The starting design is a 78-residue minibinder that lays its first helix and one strand against a bacterial HPr domain-containing protein.

Target sequence: MGAVSKDVTIVNKRGLHARASAKFVGTVAEMDGCRVTVTKDGTCAGGGSILGLMMLGAAKGDTVTLSCEGEAQEARLAELVELVETGFGEE

Starting binder sequence: GFEEFKADIEEDMLDAIRLIPLFKGAEIERIPMRDLSSDTVRTSAFLIEVSGKRYILANRAILLPDGAERRKYSLRPQ

In silico complex, binder last:
């Protein structure tokens, strides 16, 4: 009951490919004390797993659910939402 | 365009192999794929050997008319 979550839409043309997944994981690596997951169509990947994130197959236009539970969960969720909404710094 | 799409598929696979902790220190070998792809579909695959285990990492990617890409990764033990 303590987790916060938000649905976000992938906006970059390459989606959650290797480099984007690594950027997400790198951001999550700064979030000690907070459990992060990404869910697409009922399949859940740990936010610290590049391979798991890539295997979700999330592409431009797909919606994923970001979930954070723990320390600073609201601020950390907002940071991850921003990363996704800005396309991981990609077009 | 199709040339950018093609070039990035293999680069992305190499990046994945370099970044994924499971594959740290791996020996890798590109699996030759006969180019059966159309202008909009490309498959790239690598044989990965690490710690005595062998895997095939593949990416089947589709270039859409708006420039978006759908990429489907698979990892299978060999």
């Amino acid at each position: 009951m303590g987790a916060v979550s938000k649905d976000v839409t992938i906006v970059n043309k390459r989606g959650l490919h290797a480099r984007a997944s690594a950027k997400f994981v790198g951001t999550v690596a700064e979030m000690d004390g907070c459990r992060v997951t990404v869910t697409k169509d009922g399949t859940c990947a740990g936010g610290g797993s590049i391979l798991g994130l890539m295997m979700l197959g999330a592409a431009k236009g797909d919606t994923v659910t970001l979930s954070c539970e723990g320390e600073a969960q609201e601020a950390r969720l907002a940071e991850l939402v921003e990363l996704v909404e800005t396309g991981f710094g990609e077009e | 365009g199709f040339e950018e799409f093609k070039a990035d598929i293999e680069e992305d696979m190499l990046d994945a192999i370099r970044l994924i902790p499971l594959f740290k220190g791996a020996e890798i070998e590109r699996i030759p794929m006969r180019d059966l792809s159309s202008d909009t579909v490309r498959t790239s695959a690598f044989l990965i050997e690490v710690s005595g285990k062998r895997y095939i990492l593949a990416n089947r990617a589709i270039l859409l008319p708006d420039g978006a890409e759908r990429r489907k990764y698979s990892l299978r033990p060999q």

The binder's helix offers acidic side chains to the target's Lys13, Arg14, His17 and Arg19, while binder Ala16 and Ile20 meet a hydrophobic patch formed by target Ile50, Leu51 and Met54. The strand pairs with the backbone of target Lys13 and reaches target Lys60 and Asp62. All structures and binding changes here are computed, and none has been checked by experiment. Each step mutates the reference, meaning the best design so far.

The first step combines D12Q and A68T. Binder Asp12 hydrogen-bonds to target His17 and the backbone of target Ala18, and binder Ala68 rests against target Lys60. The pair is predicted to diminish binding sharply. In the binder, Thr68 keeps its contact, but Gln12 only grazes the target and Glu4 loses its salt bridges. A short carboxylate may suit the backbone at target Ala18 better than a longer amide does, although the two mutations cannot be separated.

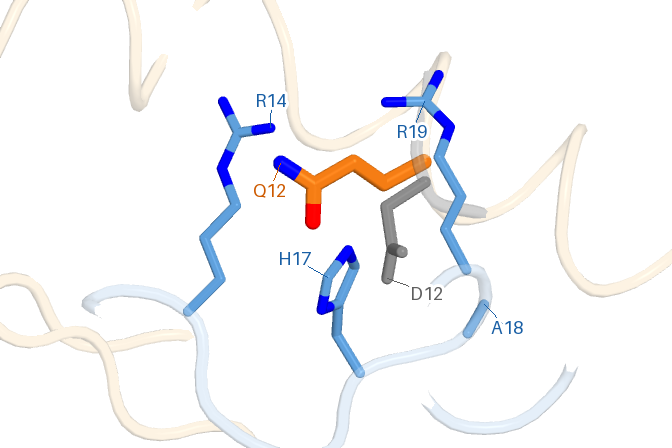
D12Q beside target Arg14, His17, Ala18 and Arg19, with the old side chain gray, the new one orange and target residues blue. Throughout, dashed lines are the polar contacts of just the one model drawn; only those that persist from model to model count as bonds in the text.

Next comes E69Y, at the binder glutamate whose backbone bonds to that of target Lys13. This mutation is predicted to boost binding, and it joins the reference. The tyrosine preserves the backbone bond and also lies against target Arg14. Its ring probably gives the arginine a broad surface to rest on, though neighboring contacts shift too, including a new salt bridge from binder Glu11 to target Arg19.

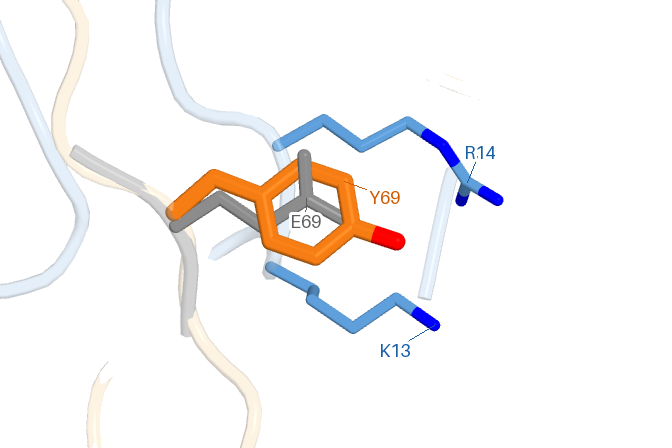
E69Y with target Lys13 and Arg14.

I20L and L64K alter a binder loop isoleucine that touches target Ile50 and Leu51, and a strand leucine with no lasting target contact. Together they are predicted to diminish binding. Binder Leu20 meets the same partners, and Lys64 adds a hydrogen bond to the backbone of target Lys60, so the contacts do not explain the loss.

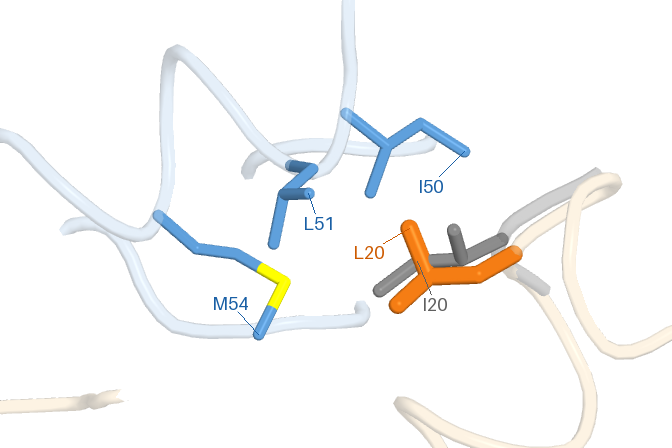
I20L near target Ile50, Leu51 and Met54.

D12S and A68I return to the binder aspartate bonded to the backbone of target Ala18 and the alanine against target Lys60. Predicted binding is greatly diminished. The isoleucine still meets the lysine, but the serine scarcely reaches target His17 and Ala18. The lost hydrogen bond, the branched side chain at binder position 68, or both could be responsible.

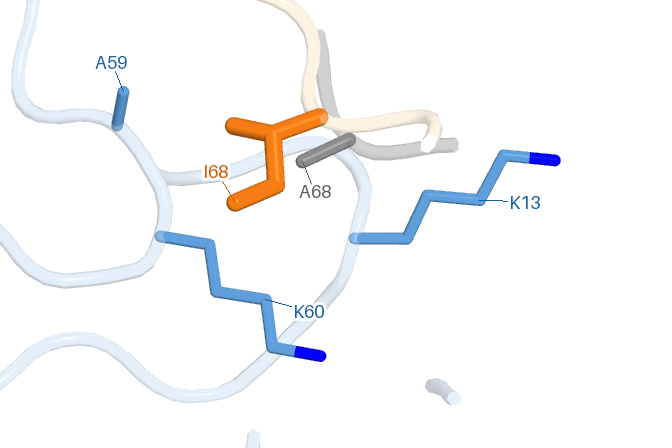
A68I with target Lys13, Ala59 and Lys60.

I48K and K53E change two binder strand residues, neither in steady contact with the target. The step is predicted to boost binding, and both mutations are carried forward. The new side chains also stay clear of the target, and the small shifts at the interface offer no explanation. An effect through the binder's own fold is possible.

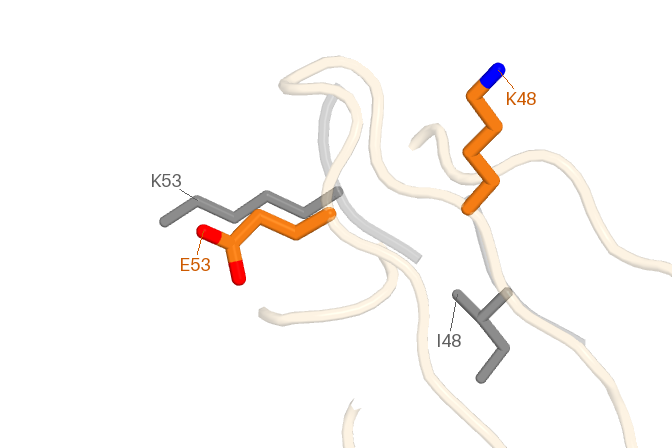
I48K and K53E, with the old binder laid onto the new pose and no target residue near enough to draw.

R71I replaces a binder arginine that hydrogen-bonds to the target backbone at Arg14 and Leu16 and leans on target His17. Binding is predicted to stay about the same, so the reference keeps the arginine. Isoleucine makes only glancing contact, but binder Asp12 gains a hydrogen bond to target His17, and binder Arg70 gains one to the backbone of target Gly57. These may offset what is lost.

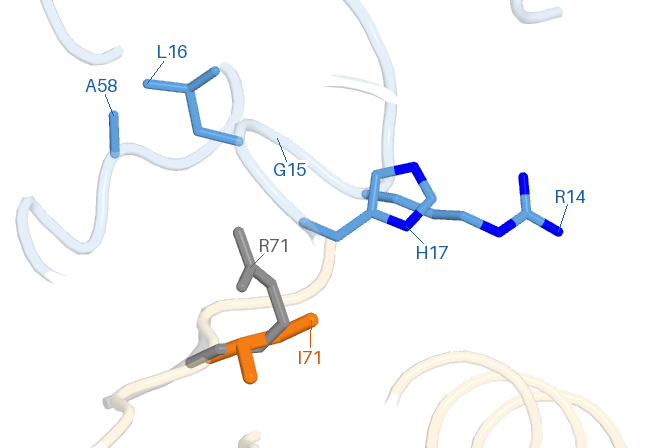
R71I beside target Arg14, Gly15, Leu16 and His17.

A68D puts a carboxylate in place of the binder methyl group that touches target Lys60. This single mutation is predicted to diminish binding severely, and the complex can no longer be modelled reliably. A nearby lysine evidently does not guarantee a useful salt bridge. The site may favor a small nonpolar residue, which would also fit the threonine and isoleucine variants.

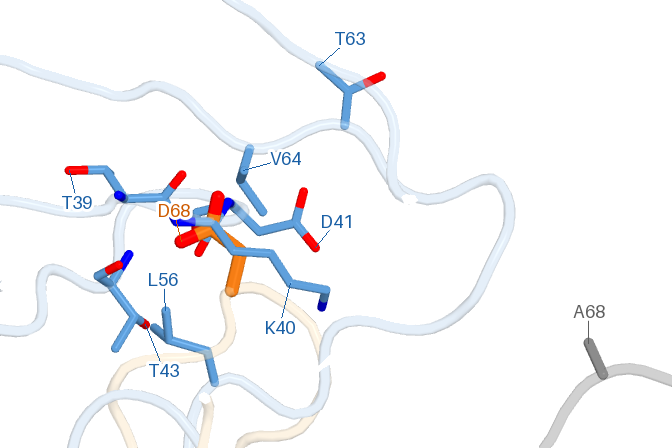
A68D laid onto the earlier design's pose, with target residues including Lys40, Asp41 and Leu56.

E11W and A16Y bring aromatic rings to the binder helix, where Glu11 forms a salt bridge with target Arg19 and Ala16 touches target Met54. The prediction is strongly diminished binding. Both rings settle against target Arg19, the tyrosine hydrogen-bonding to it and leaving the methionine. That arginine loses its salt bridges to binder positions 11 and 15, and the new packing seems a poor substitute.

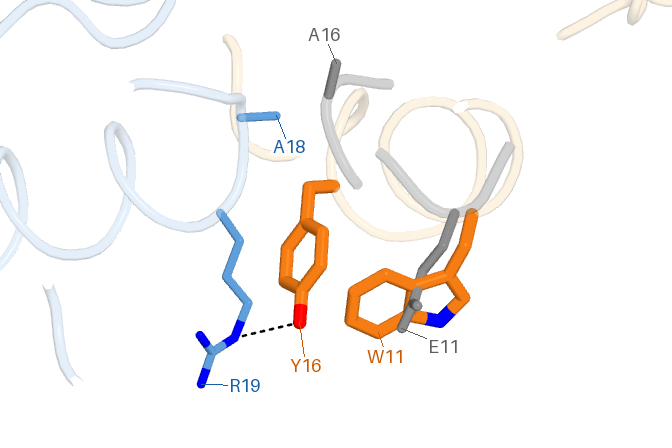
A16Y and E11W near target Ala18 and Arg19, with the old binder laid onto the new pose.

R18E is then paired with R71I. Binder Arg18 sits near the like charge of target Arg19, while binder Arg71 bonds to the target's loop backbone. The combination is predicted to diminish binding. The glutamate finds no steady partner, the isoleucine hardly engages, and binder Ala16 loses target Met54. Since R71I alone is about neutral, the cost probably comes from R18E or the pairing, despite the removal of an apparent repulsion.

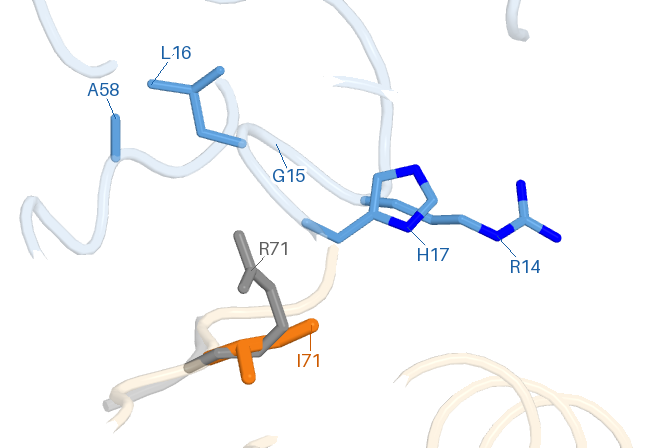
R71I with target Arg14, Leu16, His17 and Ala58.

E11F and Y73Q replace the binder glutamate paired with target Arg19 and the tyrosine lying on target Met54. They are predicted to diminish binding greatly, and no dependable pose emerges. Losing either the salt bridge or the aromatic packing could matter.

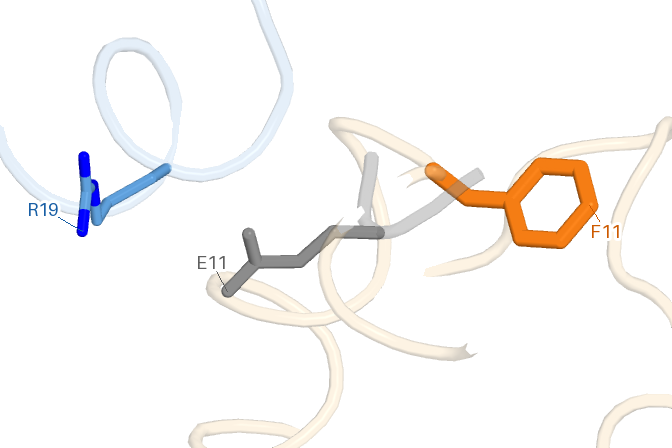
E11F beside target Arg19.

E11K and D12S act on adjacent binder acids, which hold target Arg19 and the backbone of target Ala18, respectively. Here predicted binding is diminished. The lysine sets a positive charge beside the arginine, and the serine makes little contact. Both repulsion and the missing hydrogen bond are plausible causes.

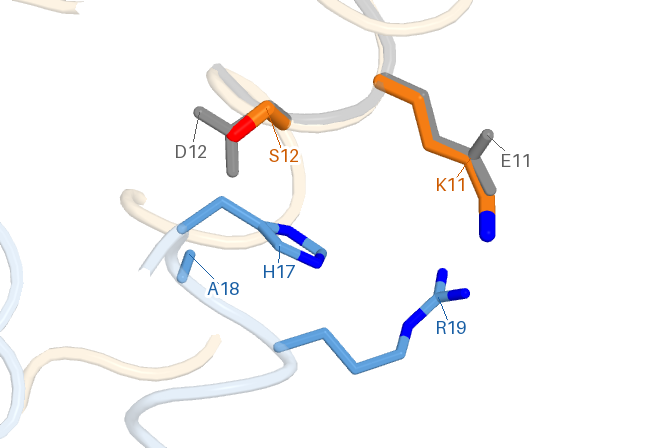
D12S and E11K with target His17, Ala18 and Arg19.

With E4Q and A16E, the affected contacts are binder Glu4's salt bridge to target Lys13 and binder Ala16's packing against target Met54. The step is predicted to diminish binding steeply, leaving the binder's placement uncertain. A charge at the edge of the hydrophobic patch would probably be costly, but its effect is not isolated.

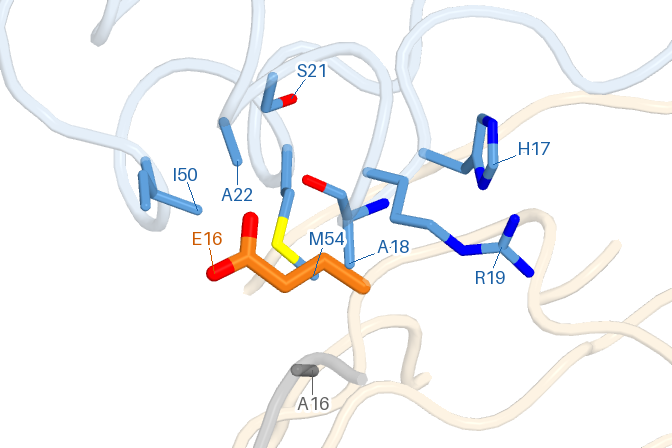
A16E laid onto the earlier design's pose, near target Ala18, Ile50 and Met54.

R70N and Y73M both lie in the binder's contact strand. Arg70 forms a salt bridge with target Asp62, touches target Ala59 and sits near target Lys40, while Tyr73 covers target Met54. Much diminished binding is predicted. With no trustworthy model of the complex, the loss cannot be traced to particular contacts or to either mutation.

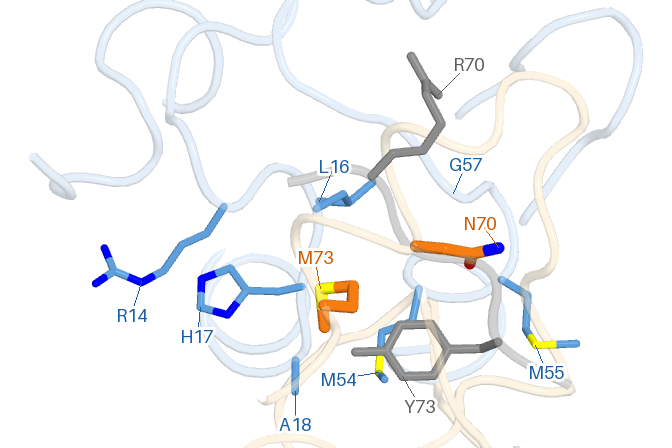
Y73M and R70N laid onto the earlier design's pose, with target His17, Met54, Met55 and Gly57.

D8Y and L19F change the binder aspartate that pairs with target Arg14 and the leucine that touches target Ala18 and Arg19. These mutations are predicted to diminish binding. The tyrosine lies against target Arg14 and His17, hydrogen-bonding to the latter, and the phenylalanine extends to target Ala22. The added contacts may fail to repay the lost salt bridge, or the larger ring at binder position 19 may fit less well.

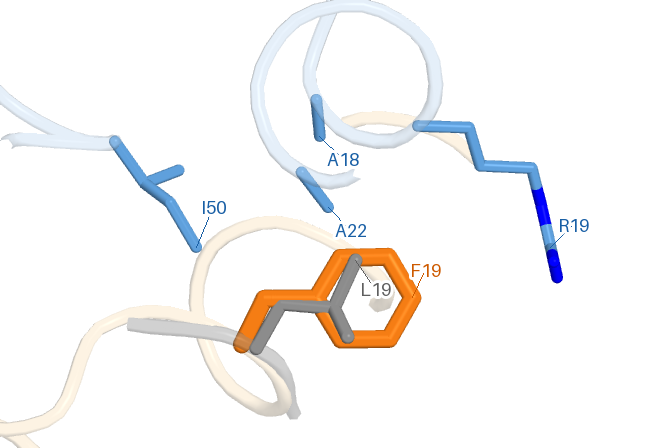
L19F among target Ala18, Arg19, Ala22 and Ile50.

E29L and E49V replace two binder strand glutamates that have no persistent target partner. They are predicted to boost binding and become part of the reference. Neither new residue engages the target, but binder Asp12 regains its hydrogen bond to target His17 and binder Leu19 reaches target Ala22, while binder Glu4 loses target Lys13. Leucine and especially valine suit strands, so a steadier fold is one possible reason.

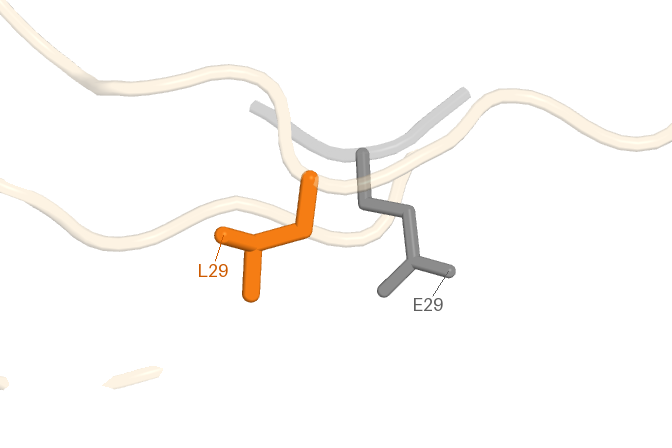
E29L, with no target residue close enough to draw.

Y73M now appears alone, replacing the binder ring that rests on target Met54. It is predicted to diminish binding sharply. The methionine touches target Met54 and Met55, but binder Ala68 loses target Lys60, and binder Tyr69 loses both its backbone bond to target Lys13 and its contact with target Arg14. The rigid ring may hold the whole strand in position, consistent with both double mutants that remove it.

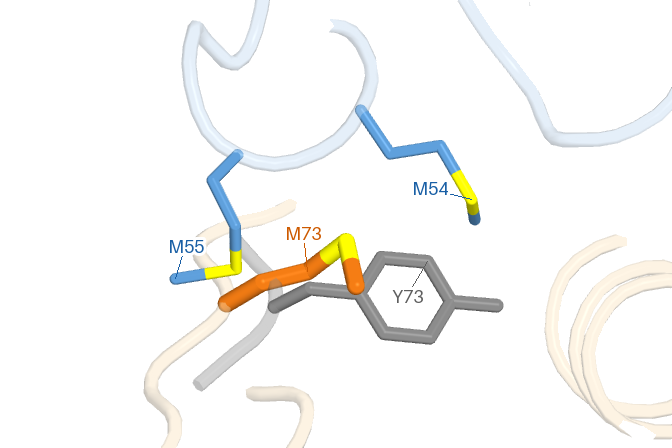
Y73M against target Met54 and Met55.

The best design overall carries E29L, I48K, E49V, K53E and E69Y. Together these are predicted to boost binding greatly over the start, and the interface is modelled with confidence.

Final binder sequence: GFEEFKADIEEDMLDAIRLIPLFKGAEILRIPMRDLSSDTVRTSAFLKVVSGERYILANRAILLPDGAYRRKYSLRPQ

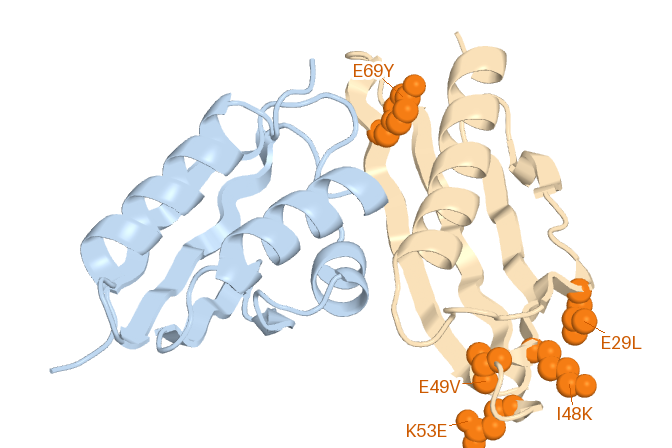
The final complex, with the target pale blue, the binder pale orange and side chains that differ from the start as orange spheres.

The predictions favor an acidic binder helix facing this target's basic surface: Asp8 for target Arg14, Glu11 and Asp15 for target Arg19, and Asp12 for target His17 and the backbone of Ala18. Beside these acids, the binder's small Ala16 and aliphatic Leu19 and Ile20 cover the target's nonpolar surface at Ala22, Ile50, Leu51 and Met54.

Along the binder strand, they favor a small Ala68 against target Lys60, aromatic Tyr69 on target Arg14 and aromatic Tyr73 on target Met54. Binder Arg70 supplies a salt bridge to target Asp62, though it is never tested alone, and position 71 tolerates isoleucine. Strand positions away from the interface can also help. The changes to avoid are aspartate at binder position 68, loss of the ring at 73 and, on the evidence of paired mutations only, replacement of the helix's interface acids or enlargement of either contact alanine.